Nanobody mutations at the interface with a bacterial cupin protein

The target was a bacterial Cupin type-2 domain-containing protein.

Target sequence: MDVVDVFEHRGEFFTVLQETTRSQTAVMTIAPGADAGPEERHEADQIIYVVEGEAAVRVGEKEHRARAGSLVTIAAGTRHHVRNTGRTPLFFVTVYAPPEY

Starting nanobody, numbered sequentially along the chain: QVQLVETGGGLVQPGGSLRLSCTASGFTFSNYAMRWVRQAPGKGLEWLSGIGAFAFATTYADSVKGRFTISRDNAKNTLYLQMNSLQPDDTAVYFCAAASRYPPVPRRSVEGLQYWGQGTQVTVSS

Predicted structure:
Amino acid sequence: MDVVDVFEHRGEFFTVLQETTRSQTAVMTIAPGADAGPEERHEADQIIYVVEGEAAVRVGEKEHRARAGSLVTIAAGTRHHVRNTGRTPLFFVTVYAPPEY
Amino acid sequence: QVQLVETGGGLVQPGGSLRLSCTASGFTFSNYAMRWVRQAPGKGLEWLSGIGAFAFATTYADSVKGRFTISRDNAKNTLYLQMNSLQPDDTAVYFCAAASRYPPVPRRSVEGLQYWGQGTQVTVSS
């Protein structure tokens, strides 16, 4: 699908929406007080765009606060962790380059 | 009931080719990234290849890159593995598997695979 409405996928924990040989888009919805999974590192670069809510995003040794409208870049191989620090669902778009999933 | 059924295994001479098929039922195949994994006699599981749900994102283990090709046909609920230039050390049981979506499974992992086929035997000998 060349064009996808991300809001049709609000509430889904993790769903790949689009992919090519060079990139992969997905959405995540994280409940208040939960996280996106354990700290990990990817072989891909990862870009996160926060659509709704707020997050604590640890990138390497630094923790960042990201609210709606924030873009986060996580370079390949960097340990990272994303958690929902708000009282409402955290909904974000993520891009992996190259595809990771 | 969820099923993944591999076919296409058999006995082949060194240098030969085989095409494995894996037919899925009981779940929405097009939503799942898929993997091929093998187990040689007396060995653990070896990840071979993965393909994203939309068939564009493919990955291969170094041991099979250039010889094996993963593909899928979502309209037929079928995953394929084309195996060329087969050698005796490719002898194994070959499994198809669907990667979990909760939590998602990174491309080179044999852990967290949610649905598994029964396997099909590939034997390469003269």
């Amino acid at each position: 699908m060349d064009v996808v409405d991300v809001f049709e996928h609000r509430g889904e924990f993790f769903t790949v929406l689009q992919e090519t040989t060079r990139s992969q888009t997905a959405v995540m919805t994280i409940a208040p007080g939960a996280d996106a999974g354990p700290e990990e590192r990817h072989e891909a670069d990862q870009i996160i765009y926060v659509v709704e809510g707020e997050a604590a995003v640890r990138v390497g040794e630094k923790e960042h606060r990201a609210r709606a409208g924030s873009l986060v870049t996580i370079a390949a191989g960097t340990r990272h962790h994303v958690r929902n620090t708000g009282r409402t669902p955290l909904f974000f778009v993520t891009v992996y380059a190259p595809p990771e999933y | 009931q969820v099923q993944l059924v591999e076919t296409g295994g058999g006995l082949v001479q060194p240098g030969g080719s085989l095409r494995l098929s894996c037919t899925a039922s009981g779940f929405t195949f097009s939503n799942y990234a898929m993997r091929w994994v093998r187990q040689a006699p007396g060995k653990g599981l070896e990840w071979l290849s993965g393909i994203g749900a939309f068939a564009f994102a493919t990955t291969y283990a170094d041991s099979v890159k250039g010889r094996f090709t993963i593909s899928r046909d979502n309209a037929k609920n079928t995953l394929y593995l084309q195996m060329n230039s087969l050698q005796p050390d490719d002898t194994a049981v070959y499994f198809c598997a669907a990667a979990s979506r909760y939590p998602p499974v990174p491309r080179r992992s044999v852990e967290g695979l949610q649905y598994w086929g029964q396997g099909t035997q590939v034997t390469v000998s003269s």

All structures and binding effects below were model predictions, and experiments might show otherwise.

1. The mutant F54Y+P106N+R107K underperformed the starting template in silico. In the template, CDR2 residue F54 lay against target V16, L17 and E19, and CDR3 residue P106 rested on target Y101. Binder R107 formed a salt bridge with target E43 and hydrogen bonds to the backbone of P99 and E100. The mutant could not be placed reliably on the target, so its contacts were unknown.

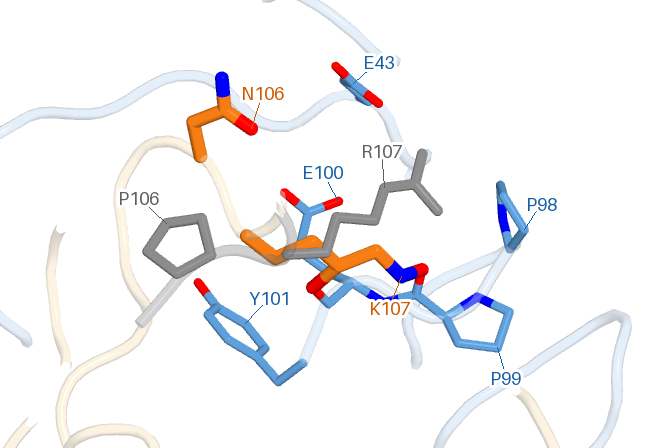
R107K and P106N near target E43 and P98 to Y101, with old side chains in gray, new ones in orange and target residues in blue. The close-ups each come from a single predicted structure, whose polar contacts are dashed; the text goes by what most predictions agree on, which may be fewer bonds.

2. F54I+Y102L was a poorer predicted binder than the template. It exchanged aromatic rings for branched aliphatic groups in both loops, where binder F54 had covered the target strand around V16 and binder Y102 had met target F13. Loss of flat packing surface was a possible cause, but no dependable model of the complex emerged to support it.

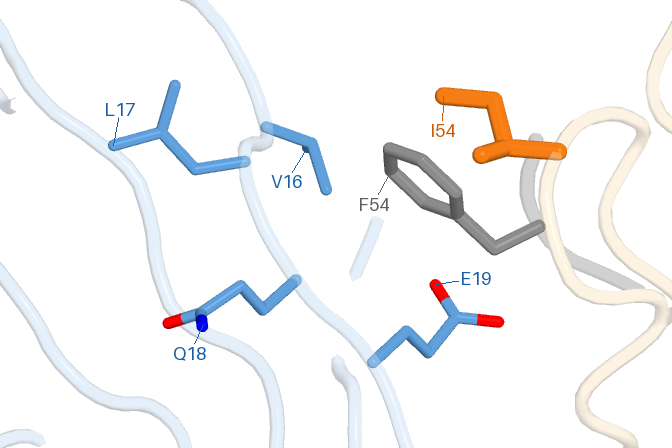
F54I beside target V16, L17, Q18 and E19.

3. F54I+P104Y was predicted to destabilize the complex. Besides removing the ring at binder position 54, it replaced the CDR3 proline that sat against target F14 and Y101. Proline restrains a loop and fits compactly against aromatic rings, roles that tyrosine may have filled poorly, although the mutant's binding mode remained uncertain.

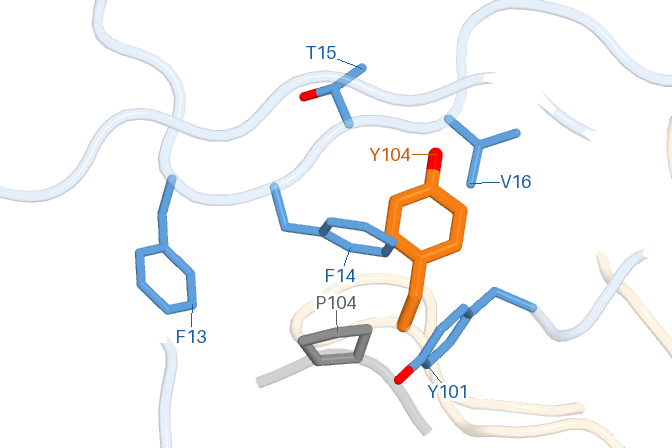
P104Y with target F13 to V16 and Y101.

4. With P104Y+P106S+R107A, the nanobody underperformed the template in silico. It gave up both prolines that lay against target Y101, as well as the charged side chain that paired with target E43. A more flexible CDR3 was one plausible consequence, but the new contacts could not be established and no single mutation could be blamed.

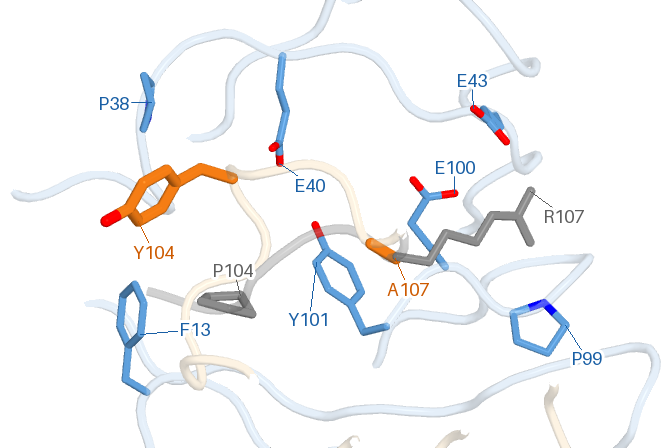
P104Y and R107A overlaid on the template's pose, near target F13, E43, E100 and Y101.

5. The single mutation V105Y gave a poorer predicted binder. Binder V105, in CDR3, had only grazed target Y101, yet with tyrosine in its place the nanobody had no well-defined position on the target. So marginal a contact did not explain the result; the larger ring may have disturbed the shape of the loop.

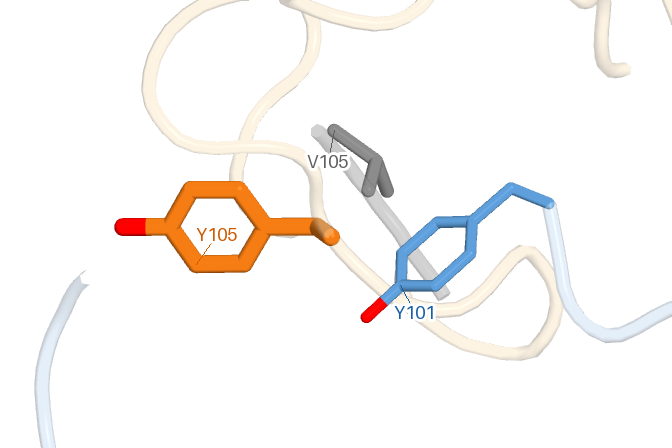
V105Y next to target Y101.

6. R101Q+P104F was predicted to destabilize the complex relative to the template. Binder R101 had hydrogen-bonded to target T15, while binder P104 had nestled against target F14 and Y101. Glutamine has less reach than arginine, and phenylalanine lacks the backbone restraint of proline. Either could have mattered, but the mutant's interface was unresolved.

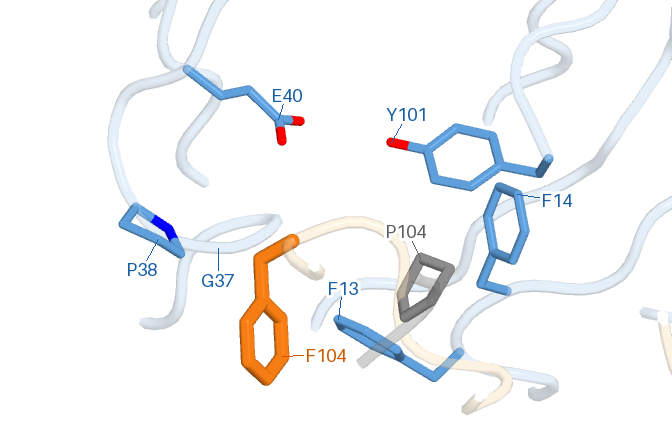
P104F superimposed on the template's pose, among target F13, F14, P38 and Y101.

7. A57Q+P104I+V105W underperformed in silico. The small CDR2 residue A57 had fitted against target E19 and P99, with its backbone hydrogen-bonded to E19. The mutant added bulk there and at both CDR3 positions near target Y101, so crowding was conceivable, though no trustworthy bound structure was obtained. The starting design remained the template.

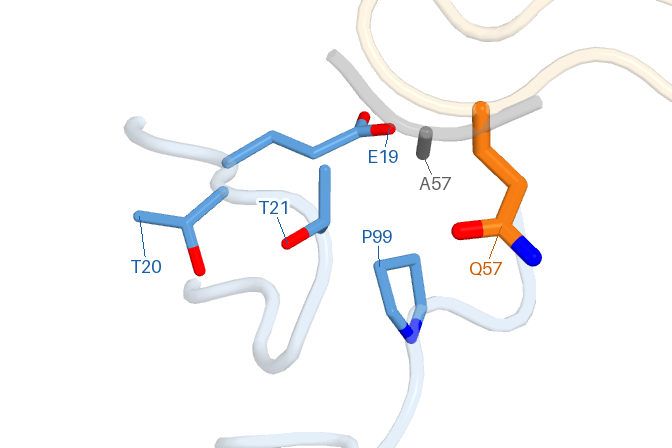
A57Q with target E19, T20, T21 and P99.

8. R107L outperformed the template in silico. Leucine surrendered the salt bridge with target E43 and the hydrogen bond to target P99, but kept the main-chain bond with target E100 and packed on both E100 and Y101. Binder F56 also gained contact with target T21. Nonpolar packing against the target's C-terminus thus appeared more valuable here than the charge pair. This mutant became the template.

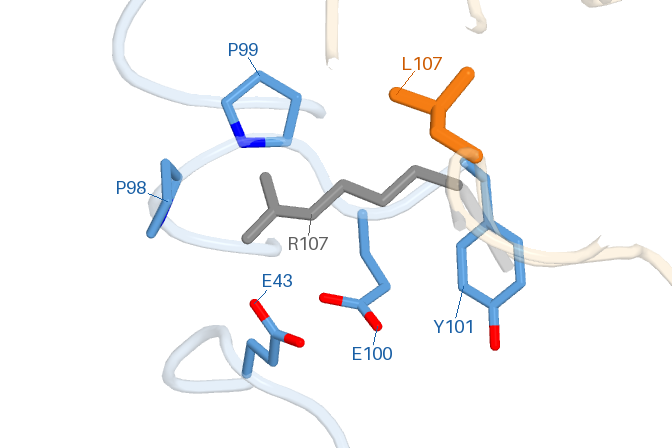
R107L beside target E43 and P98 to Y101.

9. Y102F performed about as well as the template in silico. The binder's tyrosine had leaned on target F13, whereas phenylalanine merely brushed target F14. Neither the hydroxyl group nor that particular contact seemed essential, and the mutation was not carried forward.

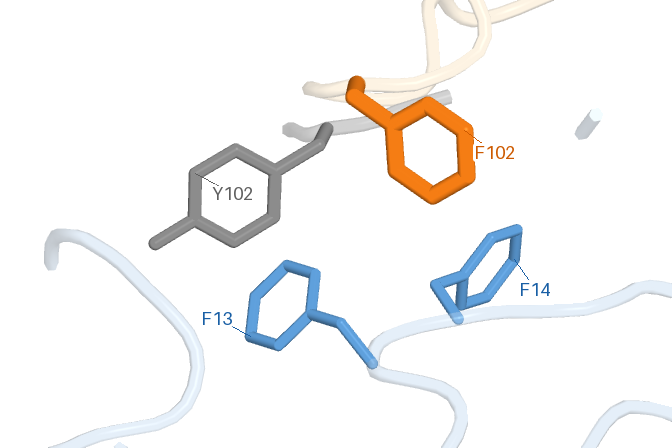
Y102F with target F13 and F14.

10. F56N left the predicted stability of the complex essentially unchanged. In CDR2, asparagine retained the backbone hydrogen bond to target E19 and the packing on E19 and T20. It lost contact with target T21 but added a hydrogen bond to the E19 main chain, which may have compensated for the missing ring. The template kept F56.

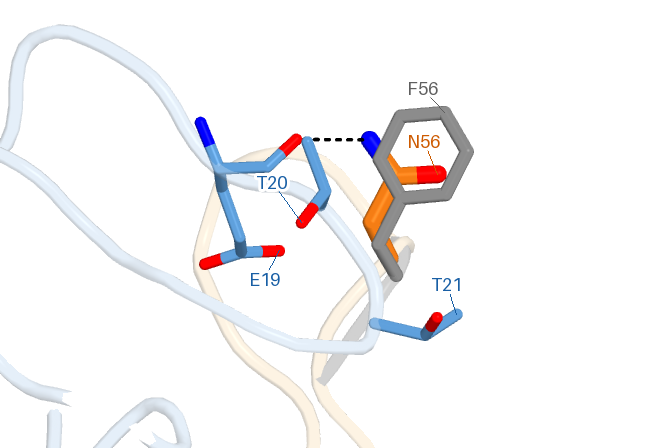
F56N alongside target E19, T20 and T21.

11. L107R+R108Y was a far poorer predicted binder than the template. It removed the leucine that lay on target E100 and Y101, along with the salt bridge from binder R108 to target E43, and yielded no credible binding mode. Arginine was already the less favorable residue at position 107. Losing the charge at 108 probably added to the cost, although R108Y was not tested alone.

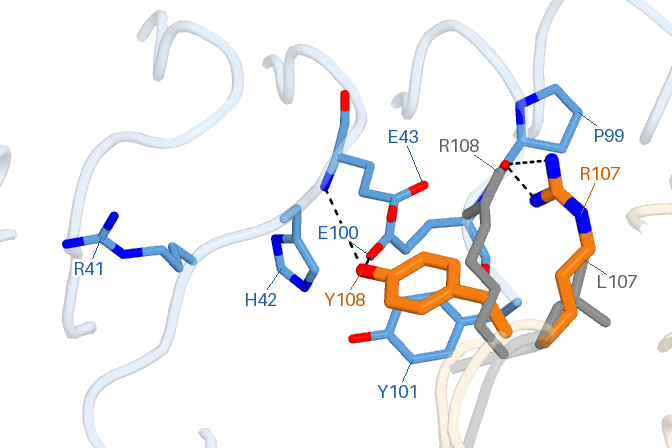
L107R and R108Y near target R41 to E43 and P99 to Y101.

12. F56L+P104M+P106W was predicted to destabilize the complex severely. In this template, binder F56 spanned target E19 to T21, binder P104 touched target F13, F14 and Y101, and binder P106 also met Y101. The new side chains could not be located with confidence. Since position 56 had tolerated asparagine, replacing the prolines with larger, more flexible residues was the likelier cause.

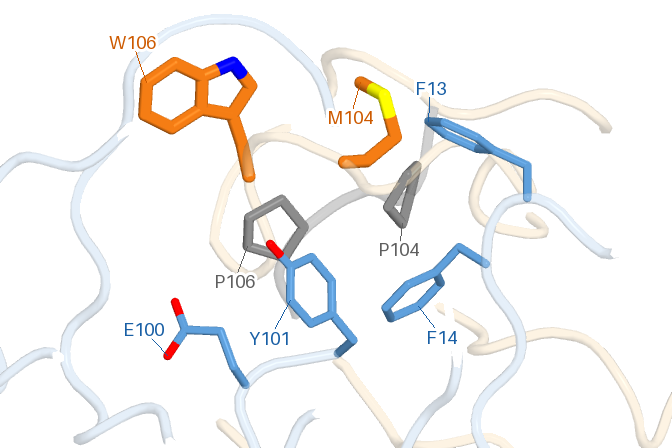
P104M and P106W laid onto the template's pose, with target F13, F14, E100 and Y101.

13. F54L+F56G+P103S was predicted to stabilize the complex. Binder L54 left target V16 and L17 to pack on Q18 and E19, and the backbones of binder L54 and A55 gained hydrogen bonds to E19. Binder G56 kept its bond to E19 and traded ring packing for a main-chain bond with target T21. In CDR3, S103 only skimmed target F14, as proline had skimmed F13, but binder R101 now bonded to the backbone of target V16. Better backbone pairing may have produced the gain, which could not be assigned to one mutation. All three entered the template.

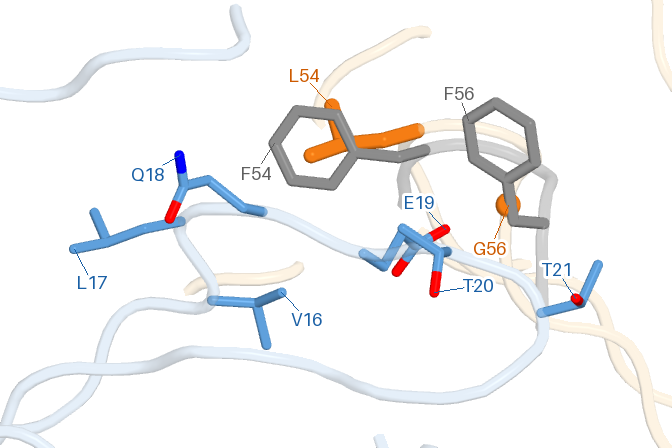
F54L and F56G along target V16 to T21.

14. The reversion G56F was neither a better nor a poorer predicted binder. The restored ring lay against target E19 and T20, the main-chain bond with target T21 disappeared, and the backbone bond to E19 persisted. The exchange appeared roughly even, suggesting that glycine was not needed to sustain the preceding gain. The template was unchanged.

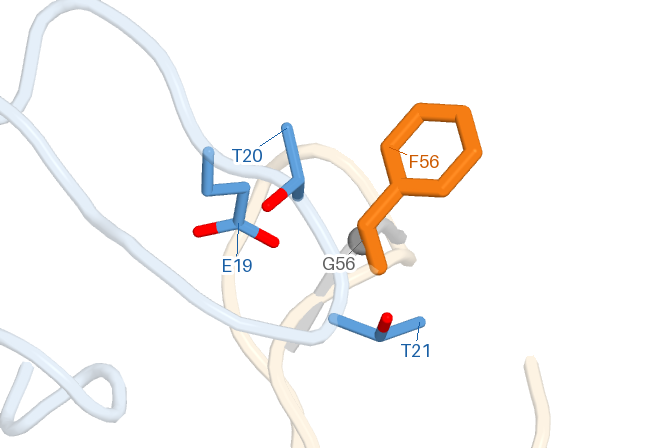
G56F next to target E19, T20 and T21.

15. L54W+G56F was a better predicted binder than the template. Tryptophan stretched across target V16, L17, Q18 and E19 while keeping the backbone bond to E19, thereby combining the contacts that phenylalanine and leucine had made separately. Binder F56 covered target E19 to T21, and binder R101 gained packing on target V16. Because G56F alone had been neutral, the benefit most likely came from the broad indole ring lying along the strand. Both mutations were carried forward.

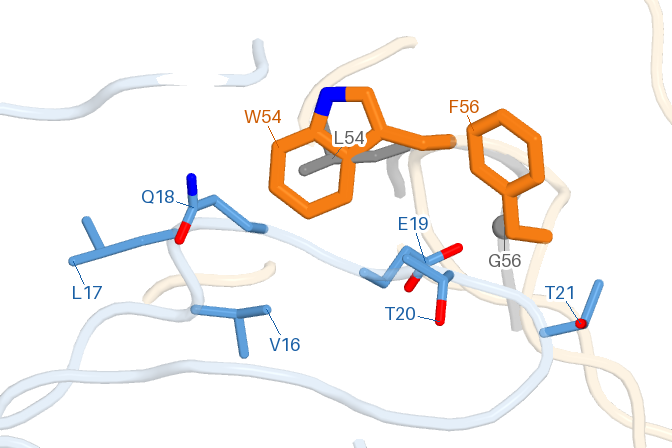
L54W and G56F along target V16 to T21.

16. F56W+P104I+L107K greatly underperformed the template in silico. It enlarged the ring facing target E19 to T21, removed the proline on target F14 and placed a charge where leucine had lain against target E100 and Y101. No reliable arrangement of the complex was found. The result resembled earlier losses involving P104I or a lysine at binder position 107, without separating their effects.

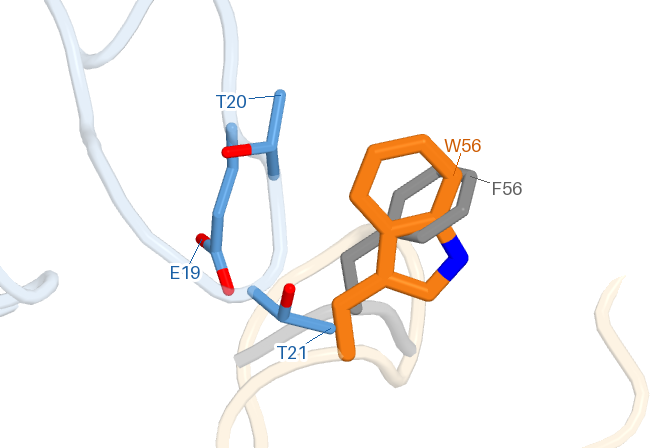
F56W with target E19, T20 and T21.

17. F56P+A57L+L107M was predicted to destabilize the complex strongly. Binder positions 56 and 57 both lost their backbone hydrogen bonds to target E19, although binder A53 gained one. P56 scarcely reached target T21, while L57 packed on target E19 and P99. M107 kept its main-chain bond but no longer packed on target E100, and binder R101 and R108 lost packing on target V16 and E43, respectively. Proline has no amide hydrogen to donate, so a disrupted grip on E19 was a reasonable, though unproven, explanation.

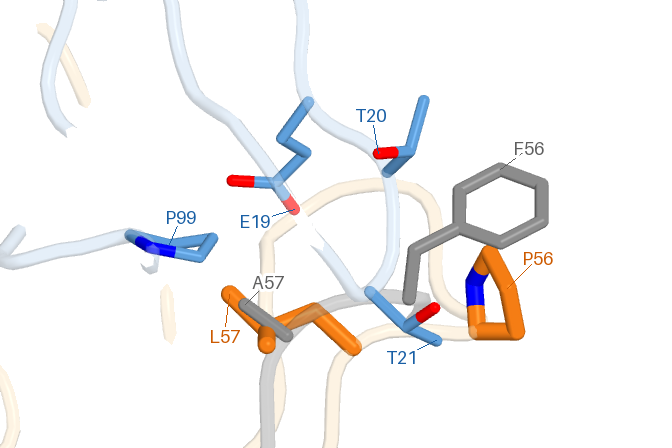
A57L and F56P near target E19 to T21 and P99.

18. With A55Y, the nanobody was a poorer predicted binder. Both alanine and tyrosine at this CDR2 position bonded to target E19 through the backbone, so the contacts did not account for the difference. The ring gained no packing on the target, and its bulk may simply have suited the loop less well. Alanine was retained.

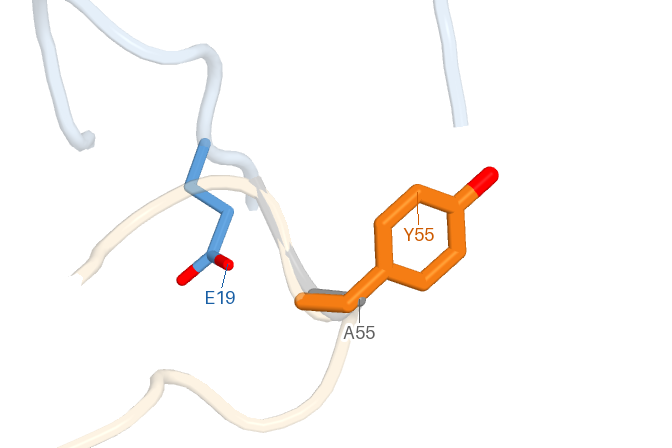
A55Y beside target E19.

19. S103I+P106N underperformed the template in silico and was not kept. Isoleucine, like serine, made only glancing contact with target F14. Binder N106 hydrogen-bonded to the side chain and backbone of target E100, but the proline's packing on target Y101 was lost. The polar contacts may not have repaid the loss of packing and rigidity, although S103I could also have contributed.

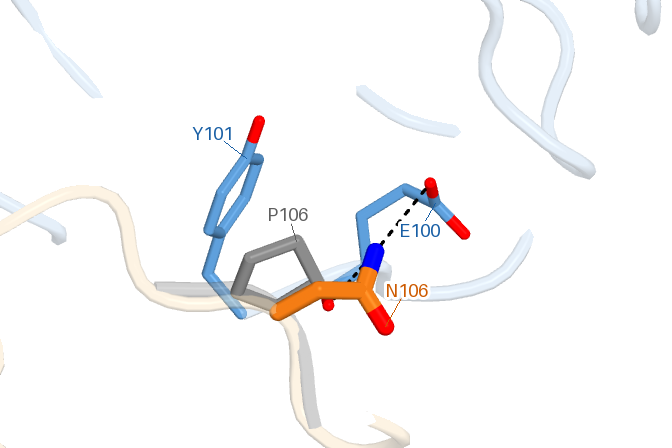
P106N with target E100 and Y101.

The best design overall was mutant 15, which differed from the start by F54W+P103S+R107L. It was a far better predicted binder than the starting nanobody, and its interface was modelled with confidence.

Final sequence: QVQLVETGGGLVQPGGSLRLSCTASGFTFSNYAMRWVRQAPGKGLEWLSGIGAWAFATTYADSVKGRFTISRDNAKNTLYLQMNSLQPDDTAVYFCAAASRYSPVPLRSVEGLQYWGQGTQVTVSS

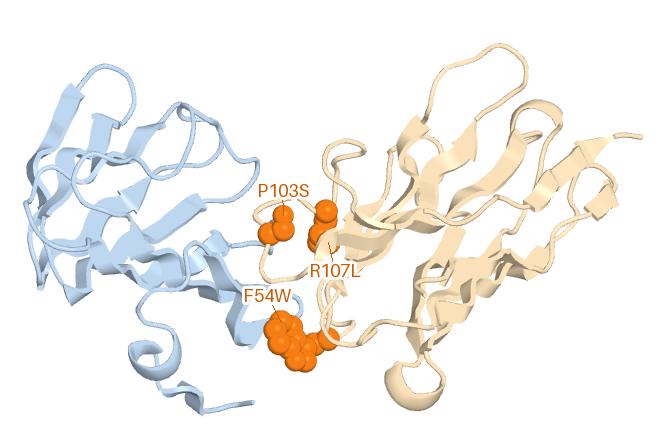
The whole final complex, with the target in pale blue, the binder in pale orange and the side chains that differ from the start as orange spheres.

Taken together, the predictions favored a binder that held the target segment from V16 to T21 with CDR2. The backbone of binder residues 54 to 57 hydrogen-bonded to target E19, and a large aromatic residue, tryptophan, served best at position 54. Position 56 accepted phenylalanine, asparagine or glycine, all of which preserved the backbone bond. Alanine was preferred to tyrosine at 55, and larger residues at 57 appeared only in unfavorable combinations.

In CDR3, the predictions favored leucine over arginine at 107, against target E100 and Y101. The best design also retained R108 for the salt bridge with target E43, R101 along the backbone of target V16, and prolines at 104 and 106 against target F14 and Y101. Either tyrosine or phenylalanine served at binder position 102. The models argued against bulky aromatics at binder positions 55 and 105 and, on the weaker evidence of combined mutations, against proline at 56, loss of the charge at 108 and replacement of P104 or P106.